Nanobody edits against a death-on-curing family toxin

The nanobody covered a mostly helical surface of a type II toxin-antitoxin system death-on-curing family toxin from Verrucomicrobiota. One helix offered glutamates interspersed with isoleucines, while a second helix and nearby loops added a mix of aliphatic and polar residues. All structures, and every verdict on whether an edit strengthened, weakened or maintained binding, came from computation rather than measurement.

Target sequence: MKPTPDDCVHLTIEIVLEIHSEALKNFGGSPAIRDEGLLASAVFAPQSTFGGKSPFTDIIEVAAAYLFYLCGNHPFVDGNKRTAMAAAIVFLRLNGIETKPDSANWEKLVLDVAAGRIDRATTTARLRKLVRIG

Starting nanobody: QVQLVQSGGGLVQAGGSLRLSCAASVRLFILYAMGWYRQAPGKQRELVADIYANGRTNYADSGKGRFTISRDNAKNTVYLQMNRLKPEDTAVYYCHAENLITPGSKAWGQGTQVTVSS

Here is the predicted structure of the unmutated complex.
Amino acid sequence: MKPTPDDCVHLTIEIVLEIHSEALKNFGGSPAIRDEGLLASAVFAPQSTFGGKSPFTDIIEVAAAYLFYLCGNHPFVDGNKRTAMAAAIVFLRLNGIETKPDSANWEKLVLDVAAGRIDRATTTARLRKLVRIG
Amino acid sequence: QVQLVQSGGGLVQAGGSLRLSCAASVRLFILYAMGWYRQAPGKQRELVADIYANGRTNYADSGKGRFTISRDNAKNTVYLQMNRLKPEDTAVYYCHAENLITPGSKAWGQGTQVTVSS
Repeated sequence: MKPTPDDCVHLTIEIVLEIHSEALKNFGGSPAIRDEGLLASAVFAPQSTFGGKSPFTDIIEVAAAYLFYLCGNHPFVDGNKRTAMAAAIVFLRLNGIETKPDSANWEKLVLDVAAGRIDRATTTARLRKLVRIG
Repeated sequence: QVQLVQSGGGLVQAGGSLRLSCAASVRLFILYAMGWYRQAPGKQRELVADIYANGRTNYADSGKGRFTISRDNAKNTVYLQMNRLKPEDTAVYYCHAENLITPGSKAWGQGTQVTVSS
């Protein structure tokens, strides 16, 4: 059974911090959190519900929300783009969806989100092209 | 370092059942895909079953319908229930963990002998 936004494994702040730590491992940079409120907002927005039901249509849209909000909220001193990308990938993998290794298109996507050039709907559409069809 | 401690196993007559357990000493167990592999003498190690945090499972054909993998995320433990055992199931069974943040980073348990007599 394919997971749905109402029946999926979500990231926690603790998991995102572990992803952040790994993202900095070979790169260096400060492990400090720039804004804890913006971190919490980015992690919990993809999990929000109206009347106990997710407003998202599928788990790829949820993954795009993690990417979009982590990248846009910029909650860390360093490693925000790498953490946002990895968070989306880890979320998908936790829910049984693999991604394509197309690093050029991943980098382009993350840069466009970070620069504010695309909205969440466009982020979702581009992320769908980076997911392996199962 | 991930440490996987296995228990269960032993000698059983054909048609019998055994339950294998594997406890993981990790901080964030939900991040690990867990699995069981086996290796019979002179053969390569082969997948028996694996399980993800969301409960999704895969089974090798050799044990499909007889073996059930499950996990208890609260106890950091994965189980393999083996029913209707055959002499062909005789092997060393290995617990396996893969951290989903660092693909290719695999850990193995110490191995548990399962011997099925006819």

Residues are numbered sequentially along each chain, not by an antibody scheme. Each mutant was made from and compared with the working design, the best one so far.

The first mutant changed Arg27 to Trp in the nanobody's CDR1, where the arginine formed salt bridges with target Glu14 and Glu18. Predicted affinity was far lower. The complex could not be modelled reliably, but a bulky, neutral ring was probably a poor substitute for a cation beside two carboxylates.

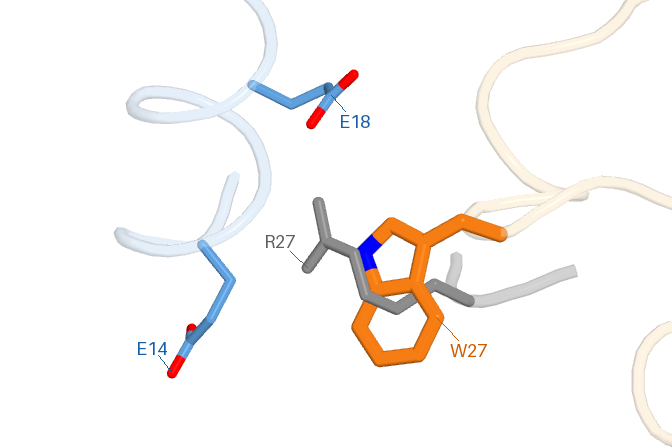
Arg27 to Trp near target Glu14 and Glu18, with the old side chain gray, the new one orange and target residues blue. Only one of the repeated predictions is pictured each time, with dashes for its possible hydrogen bonds; some don't hold up in repeat predictions, and the text doesn't count them.

Arg27 to Lys replaced the same partner of target Glu14 and Glu18. The edit was predicted to be harmless, though without a gain it was not kept. Lysine only grazed Glu14, suggesting that positive charge near this acidic patch mattered more than the exact salt bridges.

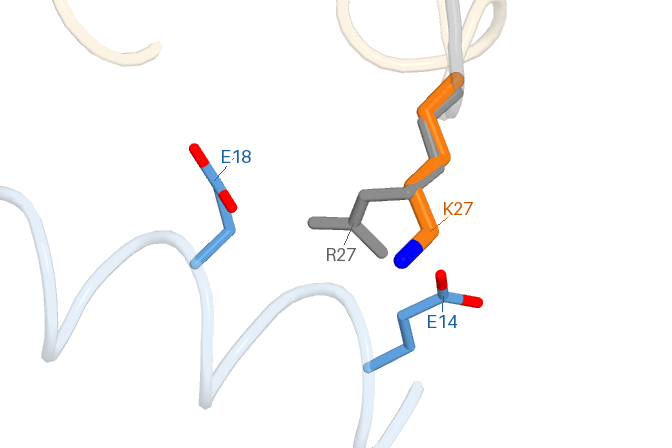
Arg27 to Lys beside target Glu14 and Glu18.

In CDR2, Asn54 to Ser altered a residue resting against target Asn95. This mutant was predicted to bind better and became the working design. Serine kept that contact and added a backbone-to-backbone hydrogen bond with target Leu94, while nanobody Ile30 and Ala53 gained contacts with target Ile15 and Val9, respectively. The smaller side chain may have let the loop settle closer.

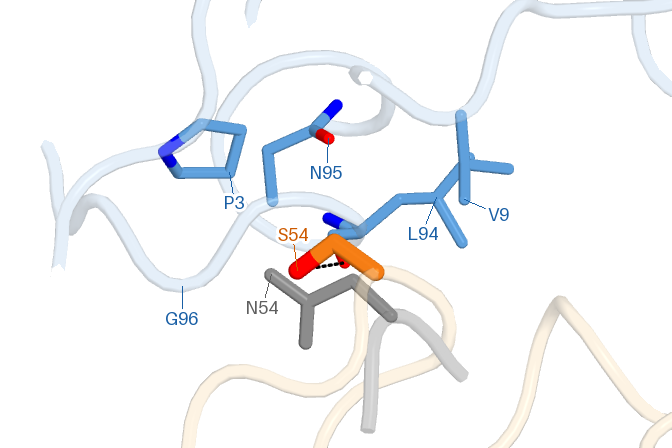
Asn54 to Ser with target Val9, Leu94, Asn95 and Gly96.

Ile30 to Val in CDR1 was paired with Ile101 to Tyr in CDR3. Ile30 had touched target Ile15, and Ile101 had nestled among target Glu18, Ile19, Glu22 and Val90. The calculation strongly disfavored the pair and gave no trustworthy binding geometry. Tyrosine may have been too bulky for its site, but the two effects could not be separated.

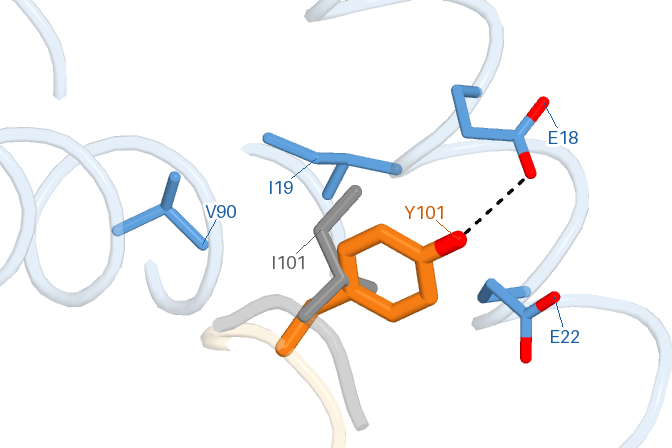
Ile101 to Tyr among target Glu18, Ile19, Glu22 and Val90.

Another mutant combined Ser54 to Asn, at the contact with target Leu94 and Asn95, and Ile101 to Leu, against target Glu18, Ile19, Glu22 and Val90. It underperformed in silico. Asn54 lacked the backbone hydrogen bond, Leu101 missed Val90, and nanobody Leu31, Tyr52 and Ala53 lost contacts. Undoing the serine edit could have explained the decline, leaving leucine's share uncertain.

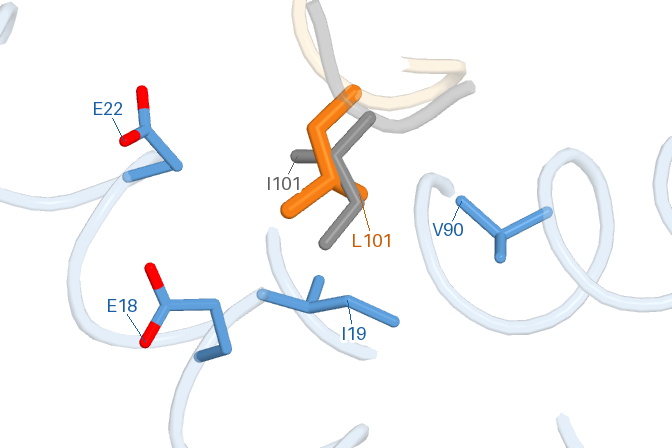
Ile101 to Leu among target Glu18, Ile19, Glu22 and Val90.

Pro103 to Glu changed a CDR3 residue that lay against target Arg93. Predicted affinity was lower. Despite its complementary charge, glutamate made almost no contact with the arginine, and the loop may also have missed proline's rigidity.

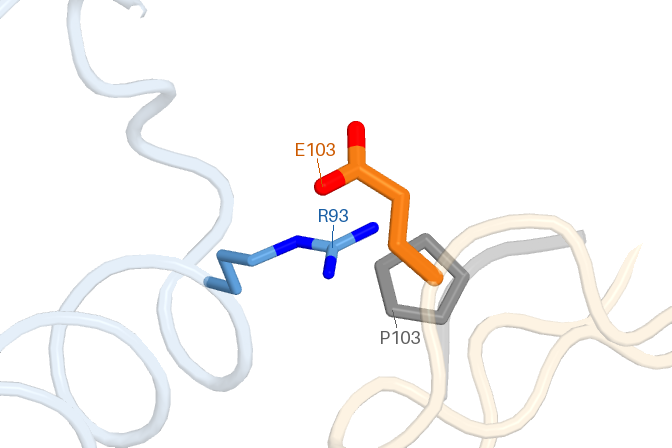
Pro103 to Glu beside target Arg93.

Leu100 to Phe, also in CDR3, replaced a residue that leaned on target Arg93 and Leu94 and made a backbone hydrogen bond to Arg93. The mutant was predicted to bind far worse. Its placement on the target was uncertain, possibly because the rigid ring did not fit where leucine had.

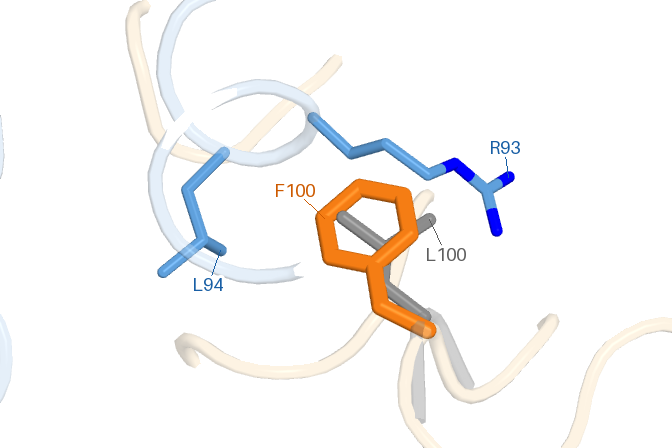
Leu100 to Phe beside target Arg93 and Leu94.

Ile30 to Phe enlarged a CDR1 side chain touching target Ile15. This was predicted to be very harmful. Phenylalanine still reached Ile15, but nanobody Ala53 and Ser54 lost their packing with target Val9 and Asn95. The extra bulk may have nudged CDR2 out of position.

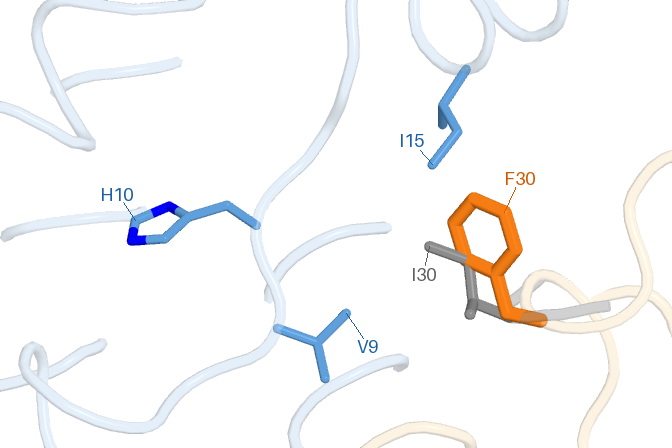
Ile30 to Phe with target Val9, His10 and Ile15.

Ile101 to Arg put a charge where the nanobody's isoleucine met target Glu18, Ile19, Glu22 and Val90. The mutant underperformed by a wide margin in silico. Arginine formed a salt bridge with Glu18, and polar contacts appeared elsewhere, but the isoleucine's packing vanished, as did contacts from nanobody Ala53 and Thr102. Despite its glutamates, this site apparently needed a nonpolar occupant.

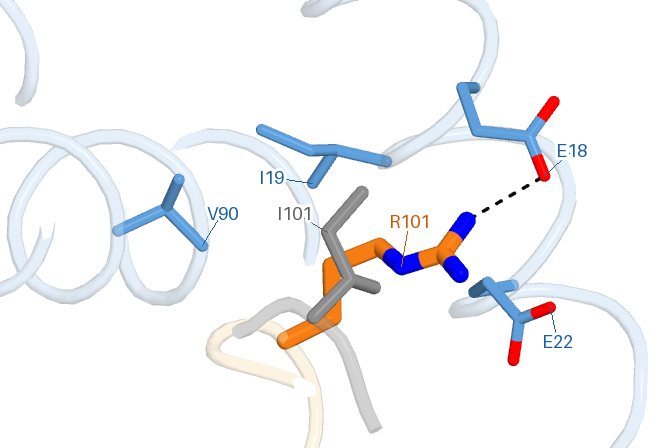
Ile101 to Arg among target Glu18, Ile19, Glu22 and Val90.

Back in CDR1, Leu28 to Lys altered a residue lying across target Glu14 and Glu18. Predicted affinity hardly moved, and leucine stayed. Lysine made a salt bridge with Glu14 but no longer touched Glu18, and nanobody Ile30, Ala53 and Ile101 each lost a contact. The gains and losses plausibly cancelled.

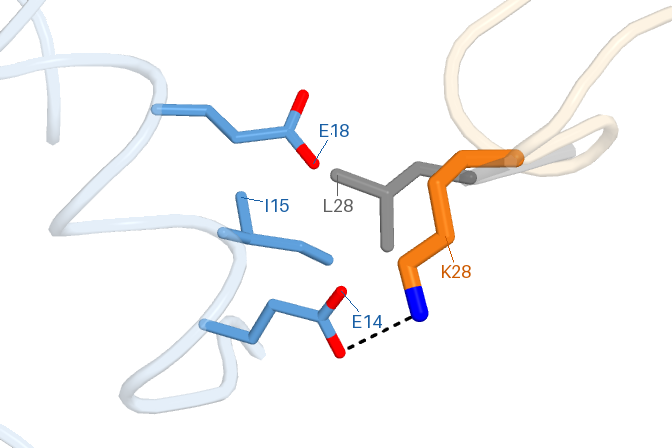
Leu28 to Lys with target Glu14, Ile15 and Glu18.

Arg27 to Asn exchanged the CDR1 residue bridging target Glu14 and Glu18 for a short, neutral one. The calculation disfavored it. A hydrogen bond to Glu14 replaced the salt bridges, and the contrast with lysine supported the idea that this position needed positive charge.

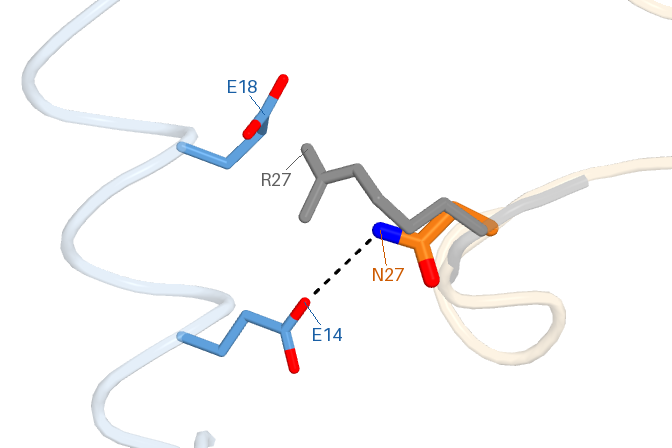
Arg27 to Asn beside target Glu14 and Glu18.

Leu100 to Tyr returned to the CDR3 contact with target Arg93 and Leu94. Predicted affinity was much lower. As with phenylalanine, no dependable model of the complex emerged, which suggested that the site did not accommodate an aromatic ring, with or without a hydroxyl.

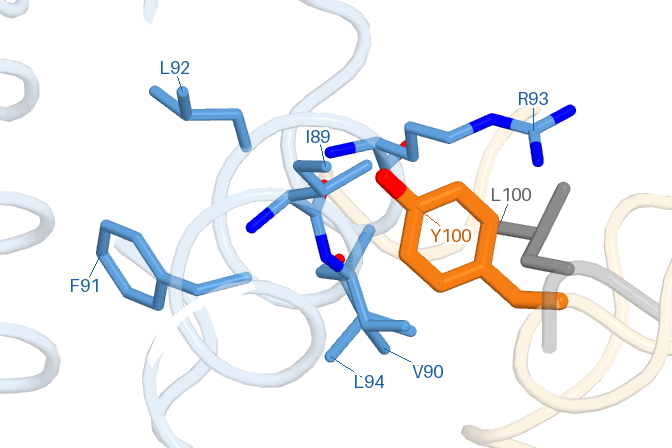
Leu100 to Tyr, with the mutant laid onto the earlier design's pose, near target Val90, Arg93 and Leu94.

Ala53 to Val and Ser54 to Asn came together in CDR2. The old residues touched target Val9 and Asn95, respectively, and both made backbone hydrogen bonds with target Leu94. The mutant performed about equally in silico and was not adopted. Val53 kept the Val9 contact, Asn54 only brushed the target, and both hydrogen bonds disappeared. Since asparagine alone had been less favorable than serine, valine may have compensated, though the contacts did not show how.

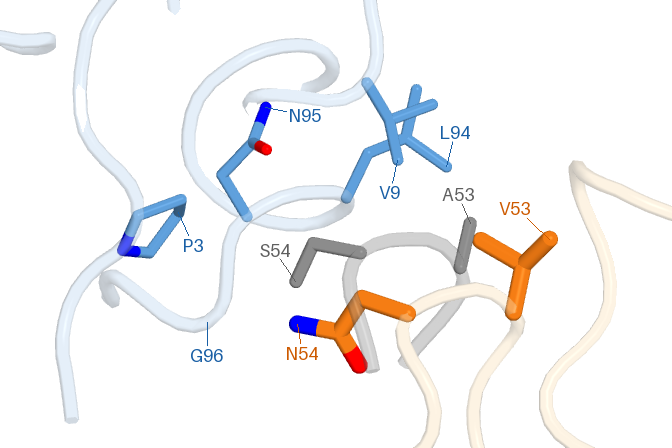
Ala53 to Val and Ser54 to Asn with target Val9, Leu94 and Asn95.

Leu28 to Met varied the CDR1 side chain resting on target Glu14 and Glu18. It was predicted to be harmless but was not carried forward. Methionine preserved both contacts, consistent with a tolerant position where flexible chains of similar size could serve.

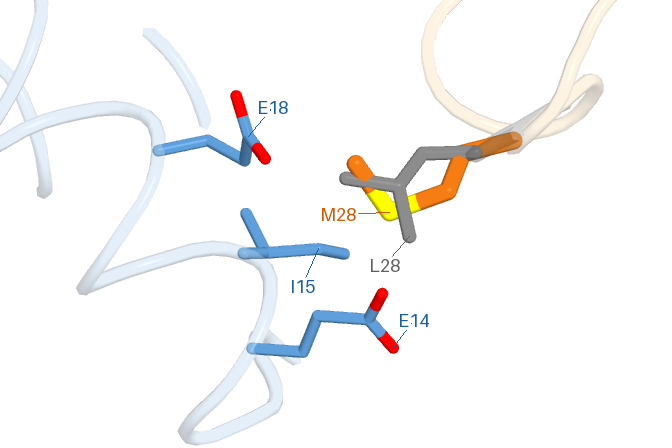
Leu28 to Met with target Glu14, Ile15 and Glu18.

Leu100 to Ile moved the branch point of the CDR3 side chain against target Arg93 and Leu94. This mutant was predicted to bind worse. Isoleucine retained the packing and the backbone hydrogen bond and even reached target Val90, so the contacts did not explain the result. Branching next to the backbone may have strained the loop.

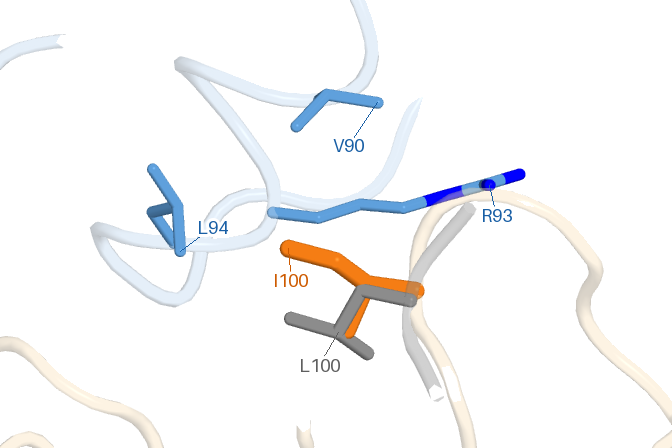
Leu100 to Ile with target Val90, Arg93 and Leu94.

Arg56 to Ile replaced a CDR2 residue that touched target Lys2 and Gly96 and hydrogen-bonded to the backbone of target Gly134. The calculation had no clear preference, so arginine remained. Isoleucine lay against target Met1 and Pro3 instead, and this nonpolar packing apparently made up for the lost contacts.

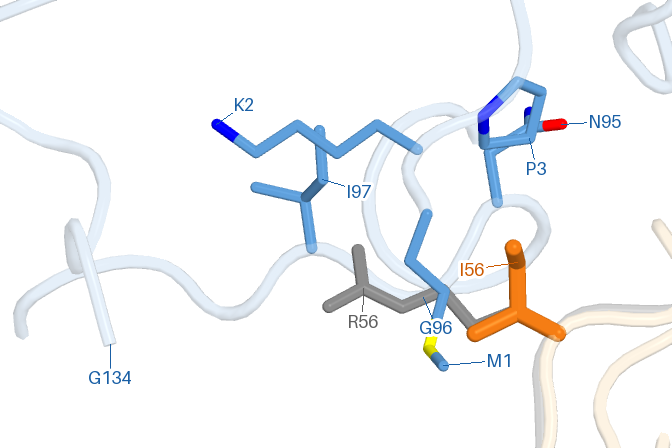
Arg56 to Ile with target Met1, Lys2, Pro3, Gly96 and Gly134.

Ala53 to Ile enlarged the CDR2 residue that sat against target Val9 and shared a backbone hydrogen bond with target Leu94. It was strongly disfavored by the calculation. Isoleucine scarcely reached Leu94, nanobody positions 53 and 54 both lost their hydrogen bonds to it, and packing on target Asn95 and Gly96 disappeared. Isoleucine probably exceeded the space that alanine, and seemingly valine, could occupy.

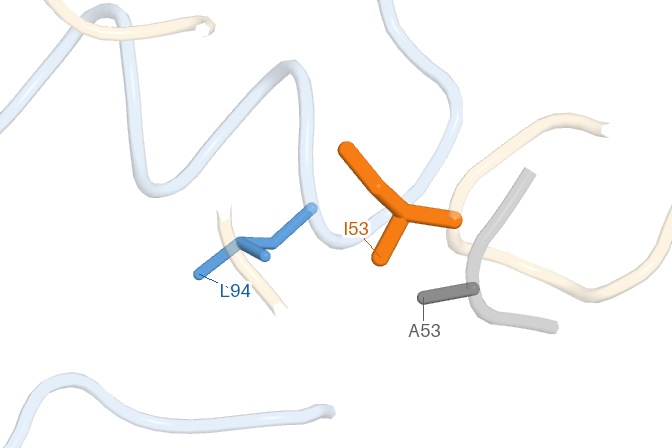
Ala53 to Ile near target Leu94, with the old binder laid onto the new pose.

Leu31 to Ile in CDR1 was combined with Arg56 to Met in CDR2. The leucine had touched target Ile15, and the arginine target Lys2, Gly96 and Gly134. Predicted affinity was far higher, and this became the working design. Ile31 stayed on Ile15, while Met56 lay against target Met1, Lys2 and Gly96. Nanobody Glu98 gained a salt bridge with target Arg93, and nanobody Thr102 a hydrogen bond to target Glu22, although Arg93 lost its hydrogen bond with nanobody Leu100 and its contact with nanobody Pro103. A better nonpolar fit may have resettled the interface, but neither edit was tested alone.

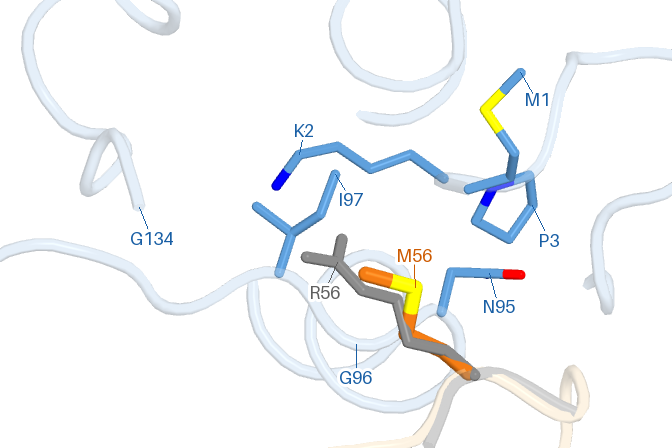
Arg56 to Met with target Met1, Lys2, Pro3, Gly96 and Gly134.

The best design overall carried Leu31 to Ile, Asn54 to Ser and Arg56 to Met. It was predicted to bind far better than the starting nanobody, with a confidently modelled interface.

Final nanobody: QVQLVQSGGGLVQAGGSLRLSCAASVRLFIIYAMGWYRQAPGKQRELVADIYASGMTNYADSGKGRFTISRDNAKNTVYLQMNRLKPEDTAVYYCHAENLITPGSKAWGQGTQVTVSS

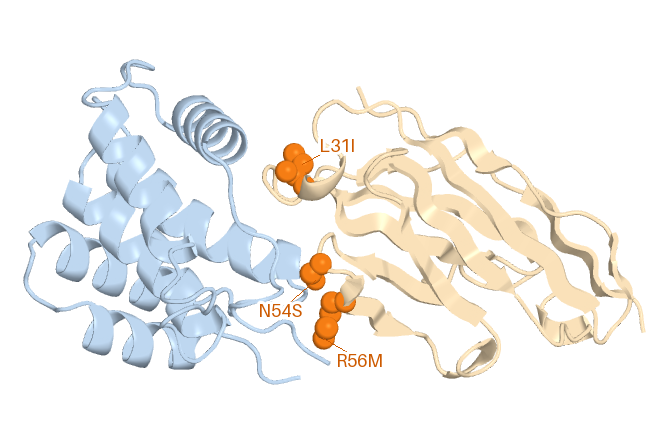
The whole final complex, with the target pale blue, the nanobody pale orange and side chains that differ from the start as orange spheres.

For this target, the predictions favored a positive charge at nanobody position 27, facing target Glu14 and Glu18, with more freedom at neighboring position 28. They favored aliphatic nanobody residues on the nonpolar patches: positions 30 and 31 on target Ile15, Leu100 on target Arg93 and Leu94, and Ile101 by target Ile19 and Val90. In CDR2 they preferred small residues at 53 and 54, whose backbones could pair with target Leu94, and Met56 when accompanied by Ile31 in CDR1. The nanobody changes they argued against were neutral residues at 27, aromatic rings at 30 or 100, isoleucine at 53 or 100, and charged replacements for Ile101 or Pro103, even with an opposite charge nearby on the target.